# Mutating a nanobody against a lipocalin-like protein

The target is a lipocalin-like domain-containing protein from Flavobacteriaceae.

Target sequence: MKKAWLLIVIFSTVSCGDTVQSEDLEYLDGYWEISEVEMPDGQTREYKASTTVDYISLDGREGYRKKVQPSLSGTYTTSDDAVSLTITEKEGVFYINYQEAGNNWSERITILQPGTLEVVNEEQVVYRYKRYEPINIQ

Starting nanobody, numbered sequentially: EVQLVESGGGLVQTGGSLRLSCTASGSSFRYYIMGWYRQVPGTQYELVAGISIRGNTKYEDSVKGRFTISRDNAKNTLYLQMNSLKPEDTGMYYCAGAFYRYNPESWGQGTQVTVSS

Backbone model:
């Protein structure tokens, strides 16, 4: 009787493991490929073969983000337009704050795992990314 | 998908002004990151001015202070106010939209802007 109750509690704690932790922020570093965009009205756009990859470089809570274009040879070119970013935390929720030419905006991090990034912008658009593994990085 | 139609191009003298409009059909206009692009002969399109879904703007350096991009989501319309026009601004101007960054997925057919000296 008492042992069955303990098993139910254990299963409940597994679903709480999706909350982004401070230790997970290191997963932001690297390459991300857009997988899906979801609009607030329920419309979605799926991306299977993206021509644009995002590169995030993070040092502590500060960094930048660039567009990266994979070539047919598997090499990459970066844009000159790096966007500065900072990571902030409010009540256990992490935000990516972007600054570009006097403009700023934020995205709330809702999923952050080694292979998955999900953010929600201020217009409630959801951006889902998969980890991109560059073929020619050695 | 969104269908985009540009208007407002024409012939104007140096120092003159034009206002370009881009009307979108469909229900998703407000979720597009929108831009005006111009085609440089022998090259790909370049972003002249862009506006995010939140309204943050960006401008190519040669047009800063002269051009103003704006959007009216209630009318599904994108605008470009072009002031102090120069002969170098001559070209075909395209309205384009993207769901993700400035990677356009939908394009208009273009409107010609010609600036005479």
């Amino acid at each position: 009787m008492k042992k069955a109750w303990l098993l139910i509690v254990i299963f409940s704690t597994v679903s709480c493991g999706d909350t982004v932790q401070s230790e997970d922020l290191e997963y932001l570093d690297g390459y991300w490929e857009i997988s899906e965009v979801e609009m607030p009205d329920g419309q979605t756009r799926e991306y299977k073969a993206s021509t644009t990859v995002d590169y995030i470089s993070l040092d502590g809570r500060e960094g930048y983000r660039k567009k990266v274009q994979p070539s047919l040879s598997g090499t990459y070119t970066t844009s000159d337009d790096a966007v500065s970013l900072t990571i902030t935390e409010k009540e256990g929720v992490f935000y990516i704050n972007y600054q570009e030419a006097g403009n700023n905006w934020s995205e709330r991090i809702t999923i952050l795992q080694p292979g998955t990034l999900e953010v929600v912008n201020e217009e409630q658009v959801v951006y889902r990314y998969k980890r991109y593994e560059p073929i020619n990085i050695q | 998908e969104v269908q985009l139609v540009e208007s407002g191009g024409g012939l104007v003298q140096t120092g003159g002004s034009l206002r370009l409009s881009c009307t979108a059909s469909g229900s998703s206009f407000r979720y597009y990151i929108m831009g005006w692009y111009r085609q440089v002969p022998g090259t790909q399109y370049e972003l002249v001015a862009g506006i995010s879904i939140r309204g943050n703007t960006k401008y190519e350096d040669s047009v800063k202070g002269r051009f103003t991009i704006s959007r009216d989501n209630a009318k599904n319309t994108l605008y470009l106010q072009m002031n102090s026009l120069k002969p170098e601004d001559t070209g075909m101007y395209y309205c384009a939209g993207a769901f993700y960054r400035y990677n356009p997925e939908s394009w208009g057919q273009g409107t010609q802007v010609t600036v005479s000296s």

All structures and outcomes here come from computation, not from measurement.

## Phenylalanine in place of Tyr31, histidine in place of Asn56

Problem: The binder's Tyr31, in CDR1, rests on target Met39 and Pro40. Its Asn56, in CDR2, touches target Asn103 and hydrogen-bonds to the backbone of target Asn104. What do phenylalanine and histidine do there?

Solution: The candidate ranks worse than the start, which remains the incumbent. No reliable pose emerges, and neither mutation can be blamed alone.

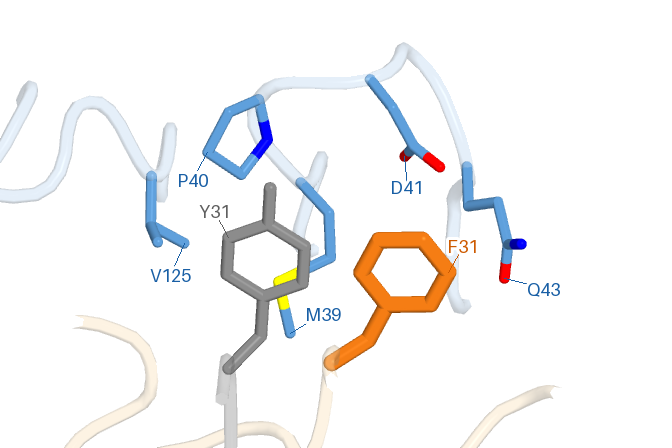
Phenylalanine (orange) in place of Tyr31 (gray), with target Met39 and Pro40 (blue). Throughout, dashed lines are the polar contacts of just the one model drawn; a bond that most other predictions lack is treated as absent in the text.

## Phenylalanine in place of Tyr100, arginine in place of Tyr102

Problem: In CDR3, Tyr100 lies against target Ile34 and Tyr129 and hydrogen-bonds to Asp54, while binder Tyr102 grazes target Lys67. How do phenylalanine and arginine compare?

Solution: The predicted effect is negative. The binder cannot be placed confidently, so the lost hydroxyl and the added charge both remain suspects.

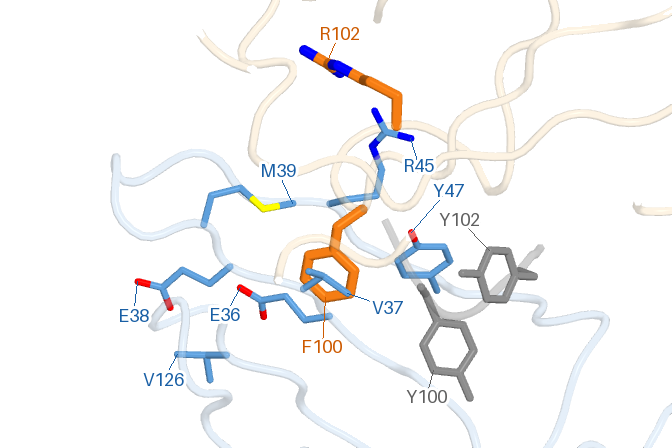
Phenylalanine in place of Tyr100 and arginine in place of Tyr102, overlaid on the earlier pose, with target Val37, Met39 and Arg45.

## Phenylalanine in place of Asn103

Problem: The binder's Asn103, in CDR3, hydrogen-bonds to target Thr52 and Lys67. Does phenylalanine suit this spot?

Solution: The mutation is predicted to be harmful. The pose is uncertain, but a phenyl ring cannot supply the amide's hydrogen bonds, a likely cost.

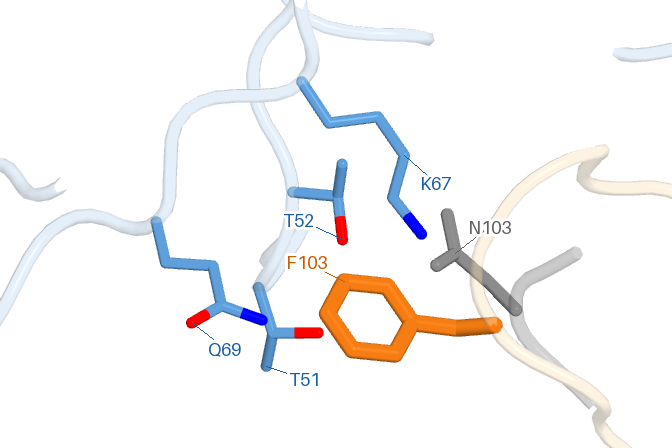
Phenylalanine in place of binder Asn103, overlaid on the earlier pose, with target Thr52 and Lys67.

## Lysine in place of Ser27, phenylalanine in place of Tyr100

Problem: Ser27, in CDR1, brushes target Gln43, and binder Tyr100 meets target Ile34, Tyr129 and Asp54. What if they become lysine and phenylalanine?

Solution: This candidate is inferior by the score and has no dependable pose. Phe100 appears in both this setback and an earlier one, but is never tested alone.

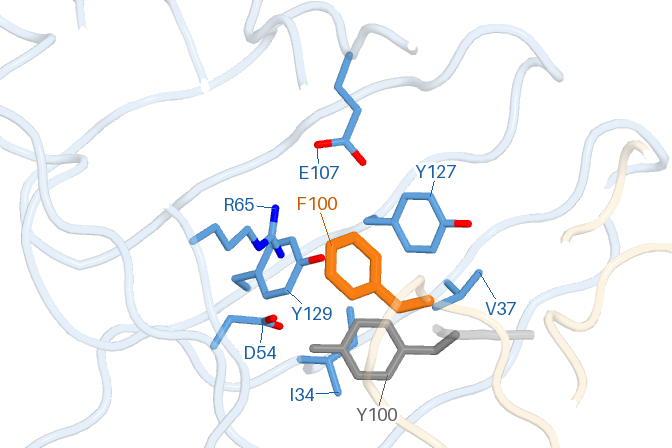
Phenylalanine in place of Tyr100, with target Ile34, Asp54 and Tyr129.

## Aspartate in place of Glu105

Problem: Glu105, in CDR3, forms a salt bridge with target Arg45, and both leans on and hydrogen-bonds to target Tyr47. How does a shorter acid fare?

Solution: Aspartate is predicted to destabilize the complex. Its contacts are unresolved, though it may lack the reach to engage both partners.

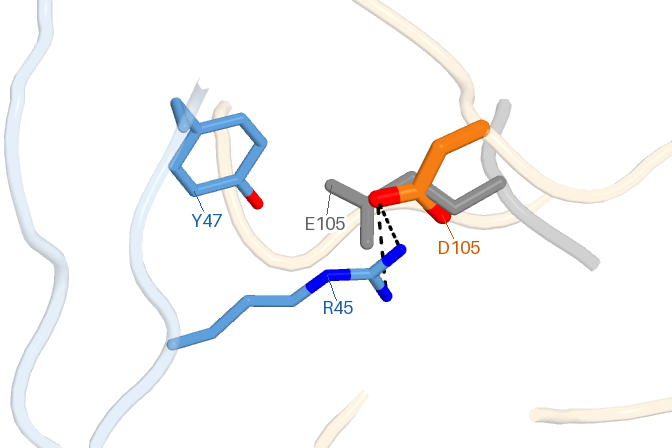
Aspartate in place of Glu105, with target Arg45 and Tyr47.

## Serine in place of Ile53

Problem: Ile53, in CDR2, presses against target Glu123. What does a small, polar serine change?

Solution: The candidate ranks better and becomes the incumbent. Ser53 hardly reaches Glu123, and salt bridges from binder Glu1 to target Arg45 and binder Arg30 to target Glu123 disappear. The contacts do not explain the gain, although removing a greasy group from beside a carboxylate may help.

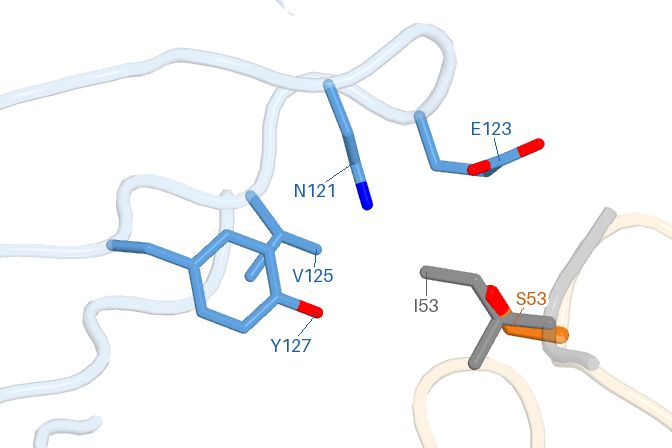
Serine in place of Ile53, with target Asn121 and Glu123.

## Phenylalanine in place of Asn103, alongside Ser53

Problem: Binder Asn103 now nestles against target Thr52 while hydrogen-bonding to it and to Lys67. How does phenylalanine fare in this background?

Solution: It ranks far worse than the incumbent, with no trustworthy pose. This polar site probably prefers a compact hydrogen-bonding group.

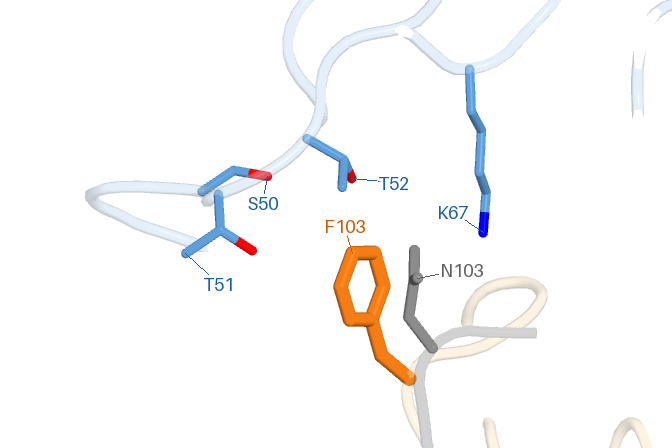
Phenylalanine in place of binder Asn103, with target Thr51, Thr52 and Lys67.

## Aspartate in place of Tyr100

Problem: Binder Tyr100 contacts target Ile34, Tyr127 and Tyr129 and hydrogen-bonds to Asp54. What happens when aspartate replaces it?

Solution: The mutation is predicted to be harmless, ranking about level, and Tyr100 stays. The pose shifts, with Asp100 forming a salt bridge to target Lys67 but sitting near the like-charged Asp54. Binder Arg101 loses its bridge to Asp54 and binder Asn103 its bond to Lys67, while Tyr31 gains contact with target Val125. Gains and losses plausibly cancel.

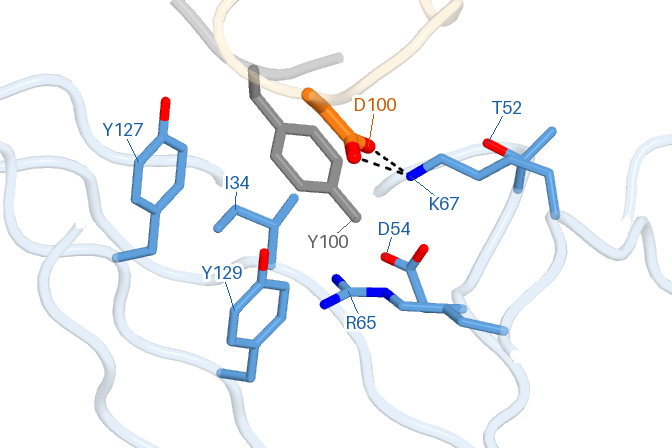
Aspartate in place of Tyr100, with target Asp54, Lys67 and Tyr129.

## Serine in place of Phe99

Problem: Phe99, in CDR3, sits against target Val37, Met39 and Arg45, its backbone hydrogen-bonded to Tyr127. What is the effect of serine?

Solution: The predicted effect is strongly negative, and no convincing pose is found. Serine is probably too small and polar to cover this largely hydrophobic patch.

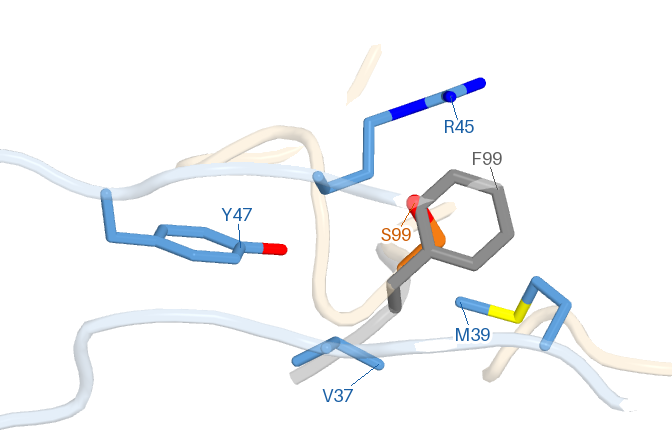
Serine in place of Phe99, overlaid on the earlier pose, with target Val37, Met39 and Arg45.

## Leucine in place of Phe99

Problem: How does leucine compare with binder Phe99 on the same patch of target Val37, Met39 and Arg45?

Solution: Leucine is predicted to stabilize the complex and is carried forward. It keeps Met39, Arg45 and the backbone bond to target Tyr127, though not Val37 in this model. Binder Tyr100 gains contact with target Thr52, and binder Ser28 loses a hydrogen bond to target Gln43. The patch seems to need hydrophobic bulk rather than an aromatic ring.

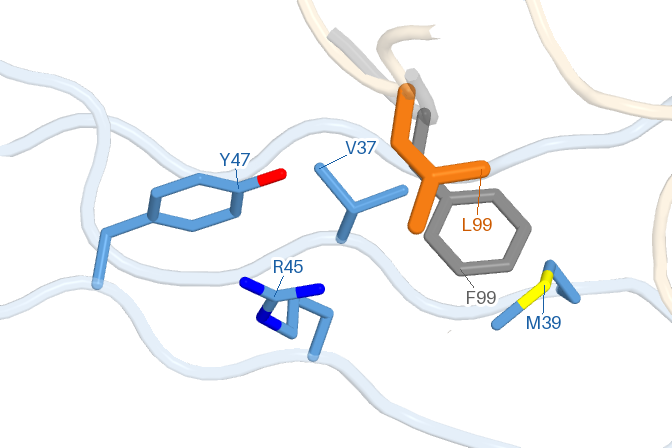
Leucine in place of Phe99, with target Val37, Met39 and Arg45.

## Histidine in place of Tyr102

Problem: Binder Tyr102 hydrogen-bonds through its backbone to target Lys67. Does histidine make a difference?

Solution: The ranking is essentially unchanged, so the incumbent stays. His102 touches target Thr52, Asp54 and Lys67 and hydrogen-bonds to Asp54, while binder Arg101 gains a salt bridge to target Glu100. These contacts may only repay the cost of stripping water from polar groups.

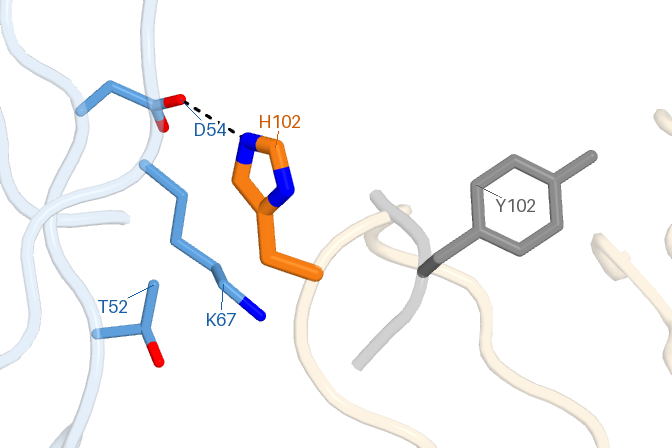
Histidine in place of Tyr102, with target Thr52, Asp54 and Lys67.

## Aspartate in place of Leu99, phenylalanine in place of Asn103

Problem: Binder Leu99 lies on target Met39 and Arg45, and binder Asn103 hydrogen-bonds to target Thr52. What follows from aspartate and phenylalanine together?

Solution: The candidate is far inferior by the score, and its placement is unclear. A charge on the hydrophobic patch may hurt, but Phe103 is already unfavorable alone, so aspartate's share is unknown.

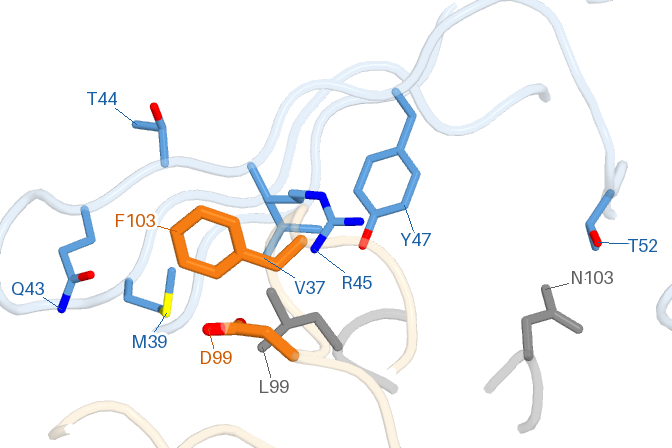
Aspartate in place of Leu99 and phenylalanine in place of binder Asn103, overlaid on the earlier pose, with target Met39, Arg45 and Thr52.

## Threonine in place of both Ser28 and Arg54

Problem: Ser28, in CDR1, skims target Met39 and Gln43. Arg54, in CDR2, lies along target Glu122 and Glu123, forming a salt bridge with the former. What does threonine at each position do?

Solution: The pair is predicted to be helpful, and both mutations are kept. Thr28 settles against Met39, and Thr54 still touches Glu122 without the bridge. Binder Arg30 regains its bridge to Glu123, while Tyr102 loses its backbone bond to target Lys67. Better packing or the restored bridge could be responsible, but neither mutation is isolated.

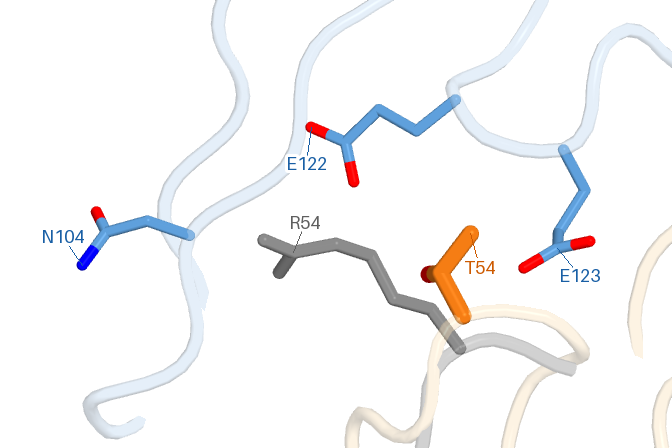
Threonine in place of Arg54, with target Glu122 and Glu123.

## Lysine in place of Glu105

Problem: Binder Glu105 still pairs with target Arg45 and hydrogen-bonds to Tyr47. What does lysine's opposite charge bring?

Solution: It is predicted to destabilize the complex severely. No pose is reliable, but trading a salt bridge for repulsion from Arg45 is a likely cause.

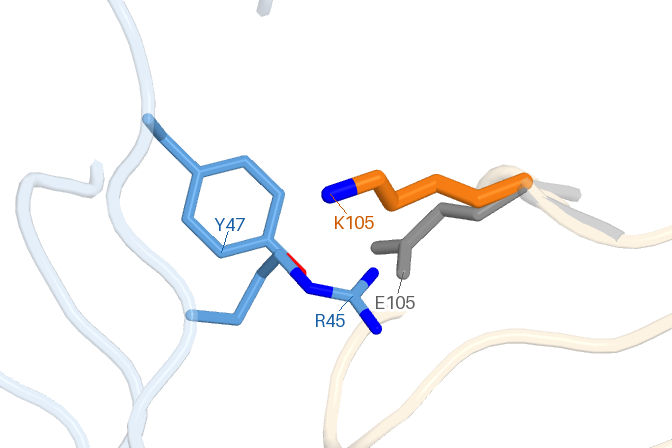
Lysine in place of Glu105, overlaid on the earlier pose, with target Arg45 and Tyr47.

## Tyrosine in place of Asn56

Problem: Binder Asn56 rests on the target's Asn103. How does the larger tyrosine fare?

Solution: The candidate ranks worse, so Asn56 stays. Tyr56 keeps that contact and adds target Trp105, while binder Lys58 gains a salt bridge to target Asp81. These added contacts leave the decline unexplained.

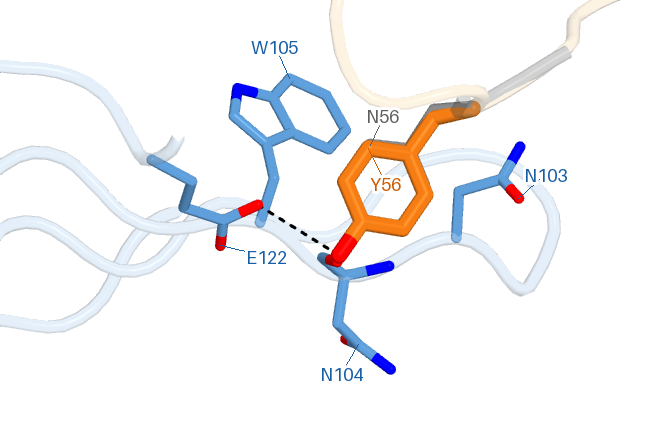
Tyrosine in place of Asn56, with target Asn103 and Trp105.

## What this target wants

The best design carries Thr28, Ser53, Thr54 and Leu99. It ranks far better than the start, and its interface is predicted with confidence.

Final sequence: EVQLVESGGGLVQTGGSLRLSCTASGSTFRYYIMGWYRQVPGTQYELVAGISSTGNTKYEDSVKGRFTISRDNAKNTLYLQMNSLKPEDTGMYYCAGALYRYNPESWGQGTQVTVSS

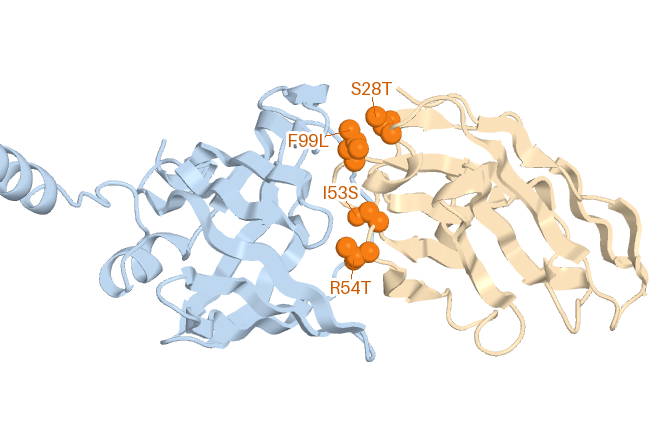
The final complex, with the target pale blue, the binder pale orange and the changed side chains as orange spheres.

The predictions favor an interface built around CDR3. Binder position 99 needs a sizeable hydrophobic side chain, preferably leucine, which meets target Val37, Met39 and Arg45 in the final model. Position 103 favors asparagine for its hydrogen bonds to target Thr52 and Lys67, and position 105 favors glutamate's charge and length beside target Arg45 and Tyr47. Binder Tyr100 and Arg101 engage target Asp54, although aspartate at 100 is tolerated with a shifted pose, and histidine is tolerated at 102.

Around this core, binder Thr28 and Tyr31 cover target Met39, and binder Arg30 pairs with target Glu123. Small polar residues at binder positions 53 and 54 appear to suit the target's acidic loop.

The predictions advise against serine at binder position 99, phenylalanine at 103, aspartate or lysine at 105, and tyrosine at 56. Phenylalanine at 100 and aspartate at 99 also deserve caution, though both are tested only in combination.